# Designing a Helical Minibinder Against a DUF1694 Protein

The target is a DUF1694 domain-containing protein from the bacterium *Sebaldella*; the chain used here may be only one domain of it. The binder is a 66-residue minibinder built from three helices.

The target site combines a greasy helical surface, the edge of neighbouring strands and a nearby loop. Charged residues sit around its rim, so a binder has to satisfy both oil and charge.

Target sequence: MNNDDIMKKIEQEKDRAYSKQLEKNIFLGEYKERVIAALTKEEVEEKGVYKEIIQALKTKEAKNLKIARDIEFSKIKDYVAEAEKIGINYQLVDGLSYSGNIGLVVSADDALENPVENPIIKSVPERFREKGLADIYYESMGEKICEFHKNVIHDELPEFESKYRDITLIDRVLGVKCPIDEKLGGKKRG

Starting binder sequence: QSEDDDLRAQAESAERRLKENGDRDAIDELRDLARRLDRDGRDDRESRDERWQLRIRILLIIEKNQ

On the target, Phe73, Ile76, Val80 and Ala81 form the greasy helical part, with Lys77 and Glu84 as charged neighbours. Ile67 and the stretch from Asn89 to Leu92 lie in strands, and Asp94 lies in a loop.

The starting binder meets this site with helix 3. Its Arg45 and Arg48 form salt bridges with target Asp94, and its Glu63 pairs with target Lys77. Trp52, Ile56, Leu59 and Leu60 supply the hydrophobic contacts, while Gln53 hydrogen-bonds to the backbone of target Tyr90.

Structures and outcomes alike are computed, not measured: each effect on binding is judged from how a structure prediction model rates the interface. Each candidate below modifies the running best. Try guessing its result before reading on.

## R45W, Q53M and L60V

All three mutations fall on helix 3. Arg45 pairs with target Asp94, Gln53 hydrogen-bonds to the backbone of Tyr90, and Leu60 rests against Phe73, Val80 and Ala81.

Scored against the target, this variant shows a large predicted loss in affinity, and the running best stays. The model finds no trustworthy pose, so the new contacts cannot be read. One likely contributor is Met53, whose nonpolar side chain cannot replace glutamine's hydrogen bond.

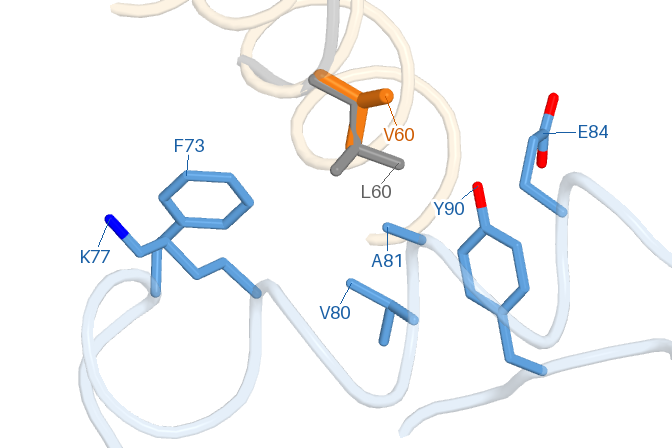
Close-up of L60V, with the variant laid onto the earlier pose: old side chain gray, new one orange, and target residues including Phe73, Val80 and Ala81 blue. Dashes in these pictures mark polar contacts in a single prediction; the text goes by what most predictions agree on, which may be fewer bonds.

## W52Y, Q53L and R57M

Trp52 covers target Ile67, Ile76, Tyr90, Gln91 and Leu92. Gln53 holds the Tyr90 backbone, and Arg57 makes only glancing contact with Glu84 and Tyr90.

Against the running best, this variant loses heavily on predicted affinity and is set aside. Again no reliable pose emerges. Tyrosine is smaller than tryptophan and leucine cannot hydrogen-bond through its side chain, so both may contribute.

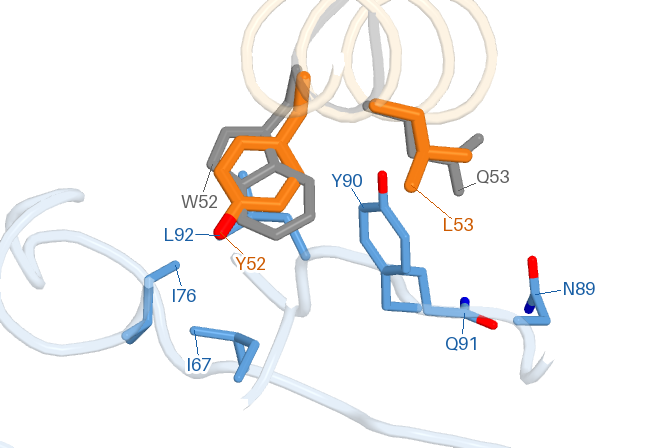
Close-up of W52Y and Q53L, with the variant laid onto the earlier pose, near target Ile67, Ile76, Tyr90, Gln91 and Leu92.

## R57I, L59F and L60V

Arg57 skims target Glu84 and Tyr90. Leu59 sits on Phe73, and Leu60 covers Phe73, Val80 and Ala81.

With these mutations, the binder likely ranks far below the running best, which is kept. No dependable pose is available to show what the new residues touch. Replacing Arg57 with isoleucine removes a positive charge near acidic Glu84, which may hurt, but the three changes cannot be separated.

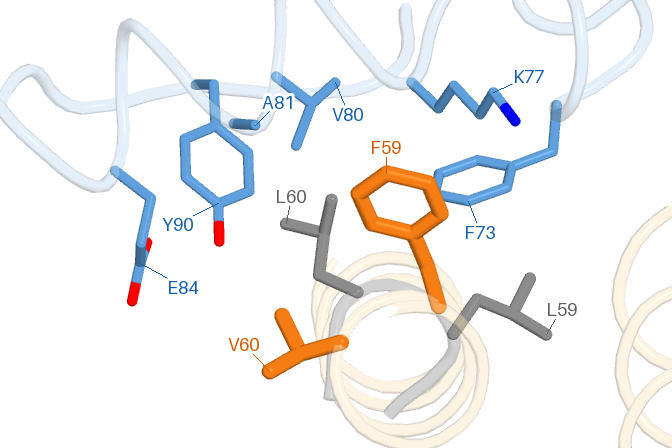
Close-up of L59F and L60V beside target Phe73, Lys77, Val80 and Ala81.

## Q53R and N65Y

Gln53 hydrogen-bonds to the backbone of target Tyr90. Asn65, near the end of helix 3, has no steady target contact.

With both mutations in place, predicted binding rises, and this candidate becomes the running best. Arg53 keeps the hydrogen bond and also packs against Tyr90, while Tyr65 still touches nothing steadily. Arginine's longer side chain probably helps it do both jobs, though N65Y is not tested apart.

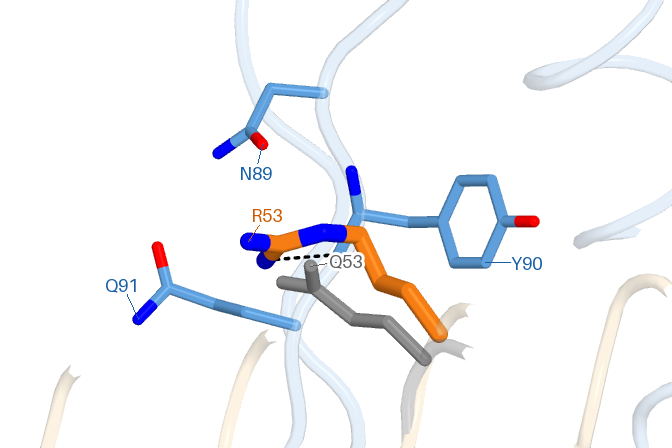
Close-up of Q53R near target Asn89, Tyr90 and Gln91.

## R45E, D49Q and E63D

Arg45 pairs with target Asp94. Asp49 lightly brushes Gln91 and Leu92. Glu63 packs on Phe73 and forms a salt bridge with Lys77.

In this binder, the three mutations together boost predicted binding, and they are carried forward. Glu45 has no steady contact, so the Asp94 salt bridge at this position is gone. Gln49 packs on Gln91 and hydrogen-bonds to the backbone of Leu92. Asp63 keeps its salt bridge and packs on Lys77. Elsewhere, Arg53 gains a hydrogen bond to Asn89, Arg57 packs on Glu84, and Leu60 reaches Lys77. Gln49's uncharged polar side chain plausibly suits its polar surroundings, but credit belongs to the set.

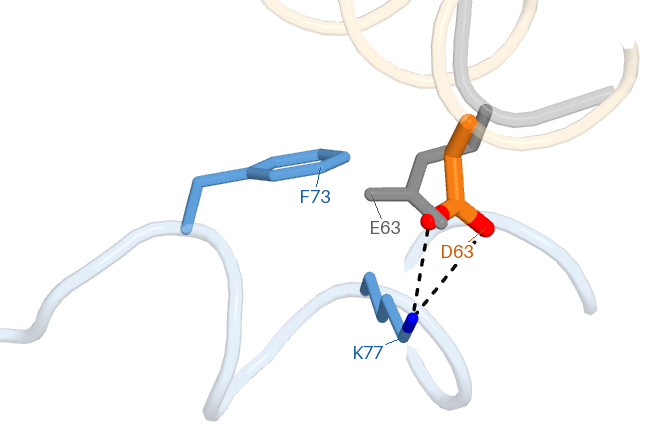
Close-up of E63D beside target Phe73 and Lys77.

## R53N, R57K and L59M

Arg53 hydrogen-bonds to target Asn89 and to the backbone of Tyr90, and packs on Tyr90. Arg57 packs on Glu84 and forms a salt bridge with it. Leu59 rests on Phe73.

Scored against the target, this variant shows a large predicted loss in affinity; the running best is unchanged. Asn53 retains only the backbone hydrogen bond. Lys57 still packs on Glu84 but without the salt bridge, and Met59 still packs on Phe73. Asparagine's shorter side chain likely accounts for part of the lost contact at position 53.

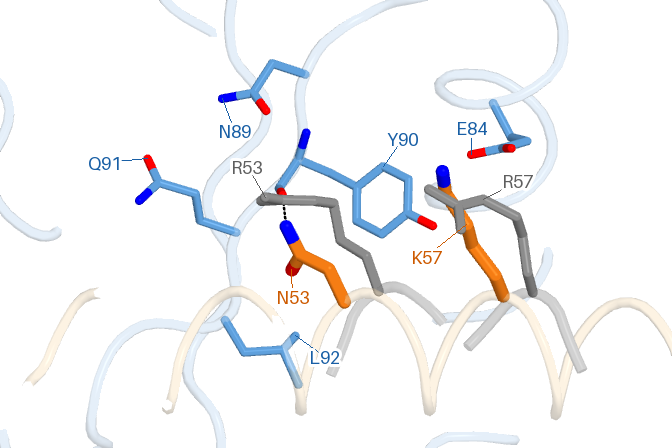
Close-up of R53N and R57K near target Glu84, Asn89 and Tyr90.

## W52H, R53L and L60Y

Trp52 now packs on target Tyr90, Gln91 and Leu92. Arg53 binds Asn89 and Tyr90, and Leu60 covers Phe73, Lys77, Val80 and Ala81.

Against the running best, this variant loses by a wide margin on predicted affinity and is dropped. The model commits to no clear pose. Histidine offers less hydrophobic surface than tryptophan, a plausible handicap here, though three contact residues change at once.

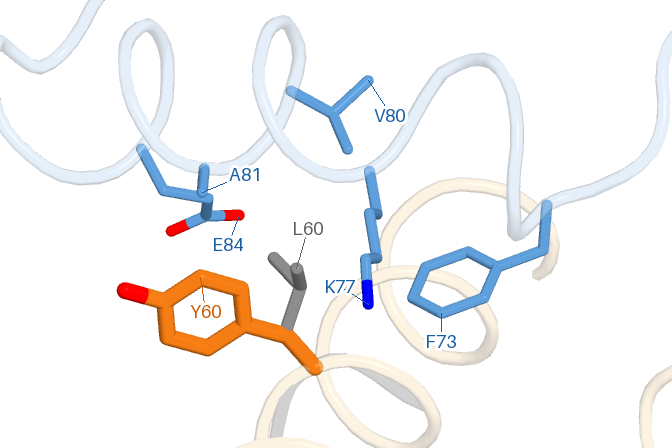
Close-up of L60Y, with the variant laid onto the earlier pose, near target Phe73, Lys77, Val80 and Ala81.

## R53M and D63N

Arg53 makes its hydrogen bonds to target Asn89 and the Tyr90 backbone. Asp63 packs on Lys77 and forms a salt bridge with it.

With this pair, the binder likely ranks far below the running best, which remains in place. The predicted pose is too uncertain to read contacts from. Both mutations remove a charge, and methionine also loses arginine's hydrogen bonding; either could matter.

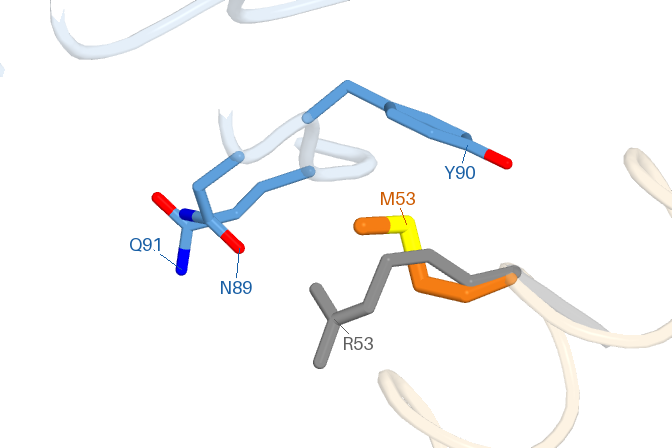
Close-up of R53M, with the variant laid onto the earlier pose, near target Asn89, Tyr90 and Gln91.

## L33I, D38E and I58V

None of these residues has a steady target contact. Leu33 lies in helix 2, Asp38 in a loop and Ile58 in helix 3.

With all three in place, predicted binding rises, and the candidate becomes the running best. The new residues make no steady target contact either. The interface contacts therefore do not explain the gain, and all three mutations are conservative in character.

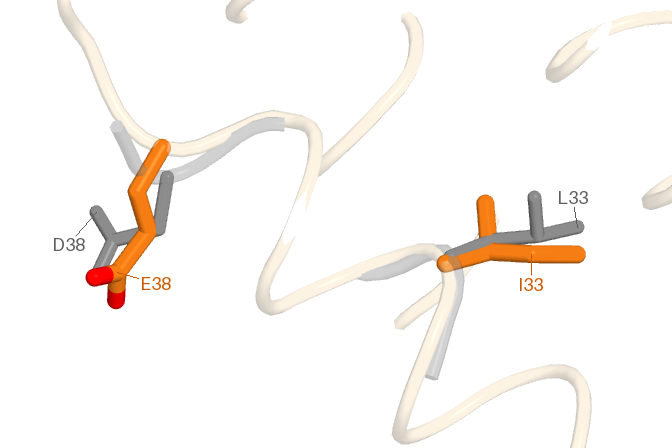
Close-up of L33I and D38E, with no target residue close enough to be drawn.

## E12A, N21H and I56N

Glu12 and Asn21 belong to helix 1 and have no steady target contact. Ile56 packs on target Phe73, Val80 and Tyr90.

In this binder, the set reduces predicted binding, and the running best stands. Asn56 keeps Phe73 and Val80 but loses Tyr90, and Arg53 loses its hydrogen bond to Asn89. A polar side chain is probably a poor match for this greasy patch, although the helix 1 changes are not ruled out.

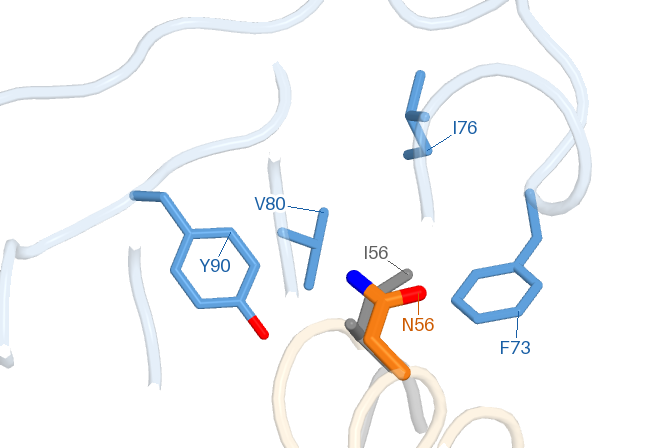
Close-up of I56N near target Phe73, Ile76, Val80 and Tyr90.

## D6E, I27A and D43A

Asp6 is in helix 1, Ile27 in helix 2 and Asp43 in a loop. None steadily touches the target.

Scored against the target, this variant shows a predicted loss in affinity and is not carried forward. The replacements make no steady contact, so the interface offers no explanation. Trimming Ile27 to alanine removes hydrophobic bulk, which might disturb the binder itself.

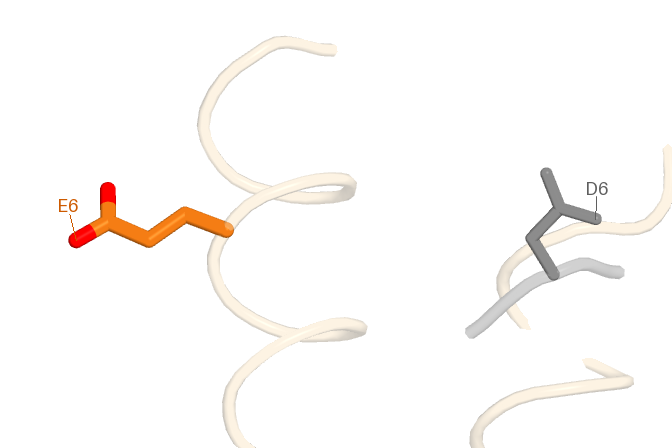
Close-up of D6E, with the old binder laid onto the new pose and no target residue close enough to be drawn.

## S2G and I62V

Ser2, in helix 1, and Ile62, in helix 3, both lack steady target contacts.

Against the running best, this variant roughly ties on predicted affinity, so the running best is retained. Gly2 and Val62 are equally free of steady contacts, consistent with a small effect.

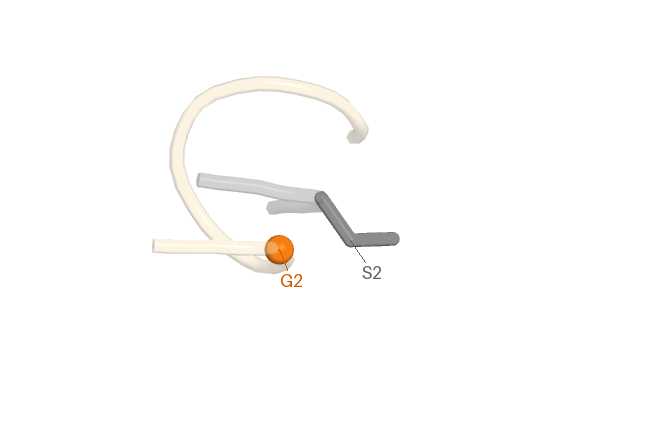
Close-up of S2G, with no target residue close enough to be drawn.

## D43A and I56M

Asp43 is a loop residue without steady target contact. Ile56 packs on target Phe73, Val80 and Tyr90.

With these mutations, the binder likely ranks about alongside the running best, which stays. Met56 keeps Phe73 and Tyr90 but gives up Val80; Ala43 adds nothing steady. Methionine is still hydrophobic, which may be why the swap is tolerated.

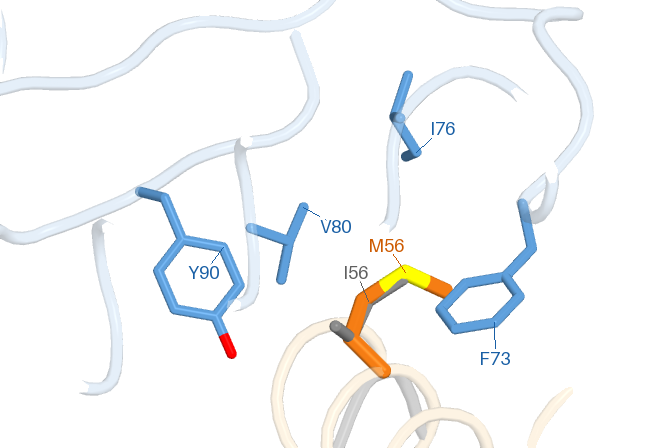
Close-up of I56M near target Phe73, Ile76, Val80 and Tyr90.

## R57Y and L60F

Arg57 packs on target Glu84 and forms a salt bridge with it. Leu60 covers Phe73, Lys77, Val80 and Ala81.

With both in place, predicted binding falls sharply, and the running best is kept. Tyr57 has no steady contact, while Phe60 touches the same four residues as leucine did. Asp63 also stops packing on Lys77. Losing the positive charge opposite Glu84 is a likely contributor.

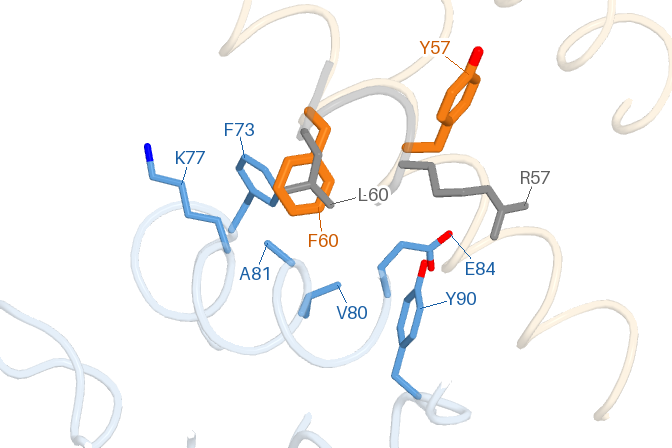
Close-up of R57Y and L60F near target Phe73, Lys77, Val80, Ala81 and Glu84.

## Q49H and D63F

Gln49 packs on target Gln91 and hydrogen-bonds to the backbone of Leu92. Asp63 packs on Lys77 and forms a salt bridge with it.

In this binder, the pair strongly reduces predicted binding and is rejected. His49 only packs on Leu92. Phe63 packs on Phe73 and Lys77, but cannot form the salt bridge because it has no charge, a probable cost. Arg53 loses Asn89, Arg57 stops packing on Glu84, and Leu60 stops packing on Lys77.

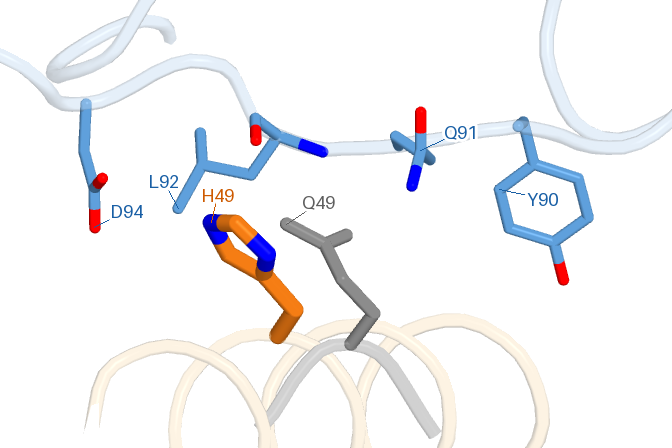
Close-up of Q49H near target Tyr90, Gln91, Leu92 and Asp94.

## R48K and L60M

Arg48 forms a salt bridge with target Asp94. Leu60 covers Phe73, Lys77, Val80 and Ala81.

Scored against the target, this variant shows a predicted loss in affinity; the running best remains. Lys48 has no steady contact, while Met60 keeps all four of leucine's. Trp52 shifts from Tyr90 and Gln91 towards target Arg69, Ile56 gains Leu92, and Arg53 loses Asn89. Binder Asp40 gains a salt bridge with Arg69. Losing the Asp94 link may outweigh these gains, even though lysine is also positive.

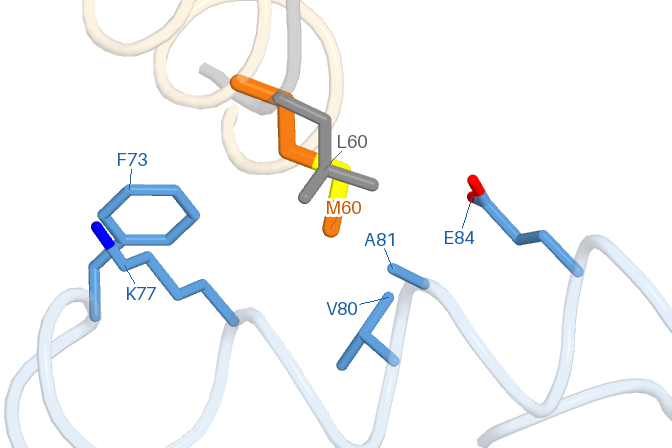
Close-up of L60M near target Phe73, Lys77, Val80 and Ala81.

## The final design

The overall best is the candidate that adds L33I, D38E and I58V to the earlier gains: Q53R, N65Y, R45E, D49Q and E63D. It is predicted to bind far better than the starting design, with a confidently modelled interface.

Final binder sequence: QSEDDDLRAQAESAERRLKENGDRDAIDELRDIARRLERDGRDDEESRQERWRLRIRVLLIIDKYQ

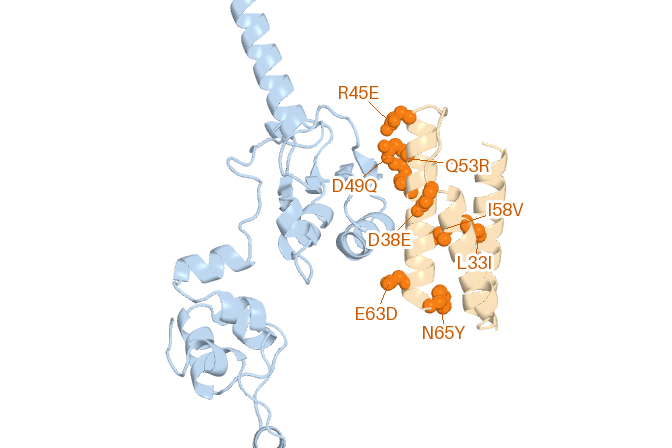
The whole final complex, with the target pale blue, the binder pale orange and the side chains that differ from the start shown as orange spheres.

## What this target wants from a binder

The predictions favor a helix 3 with a greasy face and well-placed charges. At position 52, keep the broad aromatic tryptophan over Tyr90, Gln91 and Leu92; tyrosine and histidine appear only in losing sets. Positions 56, 59 and 60 call for hydrophobic side chains around Phe73 and Val80. Methionine seems acceptable at 56, while asparagine is doubtful. At 60, leucine remains the safest choice, but its substitutes were never tested alone.

Position 53 favors a long, polar arginine that can reach Asn89 and the Tyr90 backbone; avoid leucine and methionine, and be wary of short asparagine. Arginine also suits position 57, facing Glu84, and position 48, facing Asp94. An acid belongs at 63, opposite Lys77, and glutamine looks well suited to 49. Arginine at 45 appears dispensable, since its salt bridge disappears in a set that improves the prediction.

Finally, watch residues away from the interface. Some sets there shift the prediction without any visible change in contacts. Most mutations here travel in company, so these preferences are working hypotheses to test one residue at a time.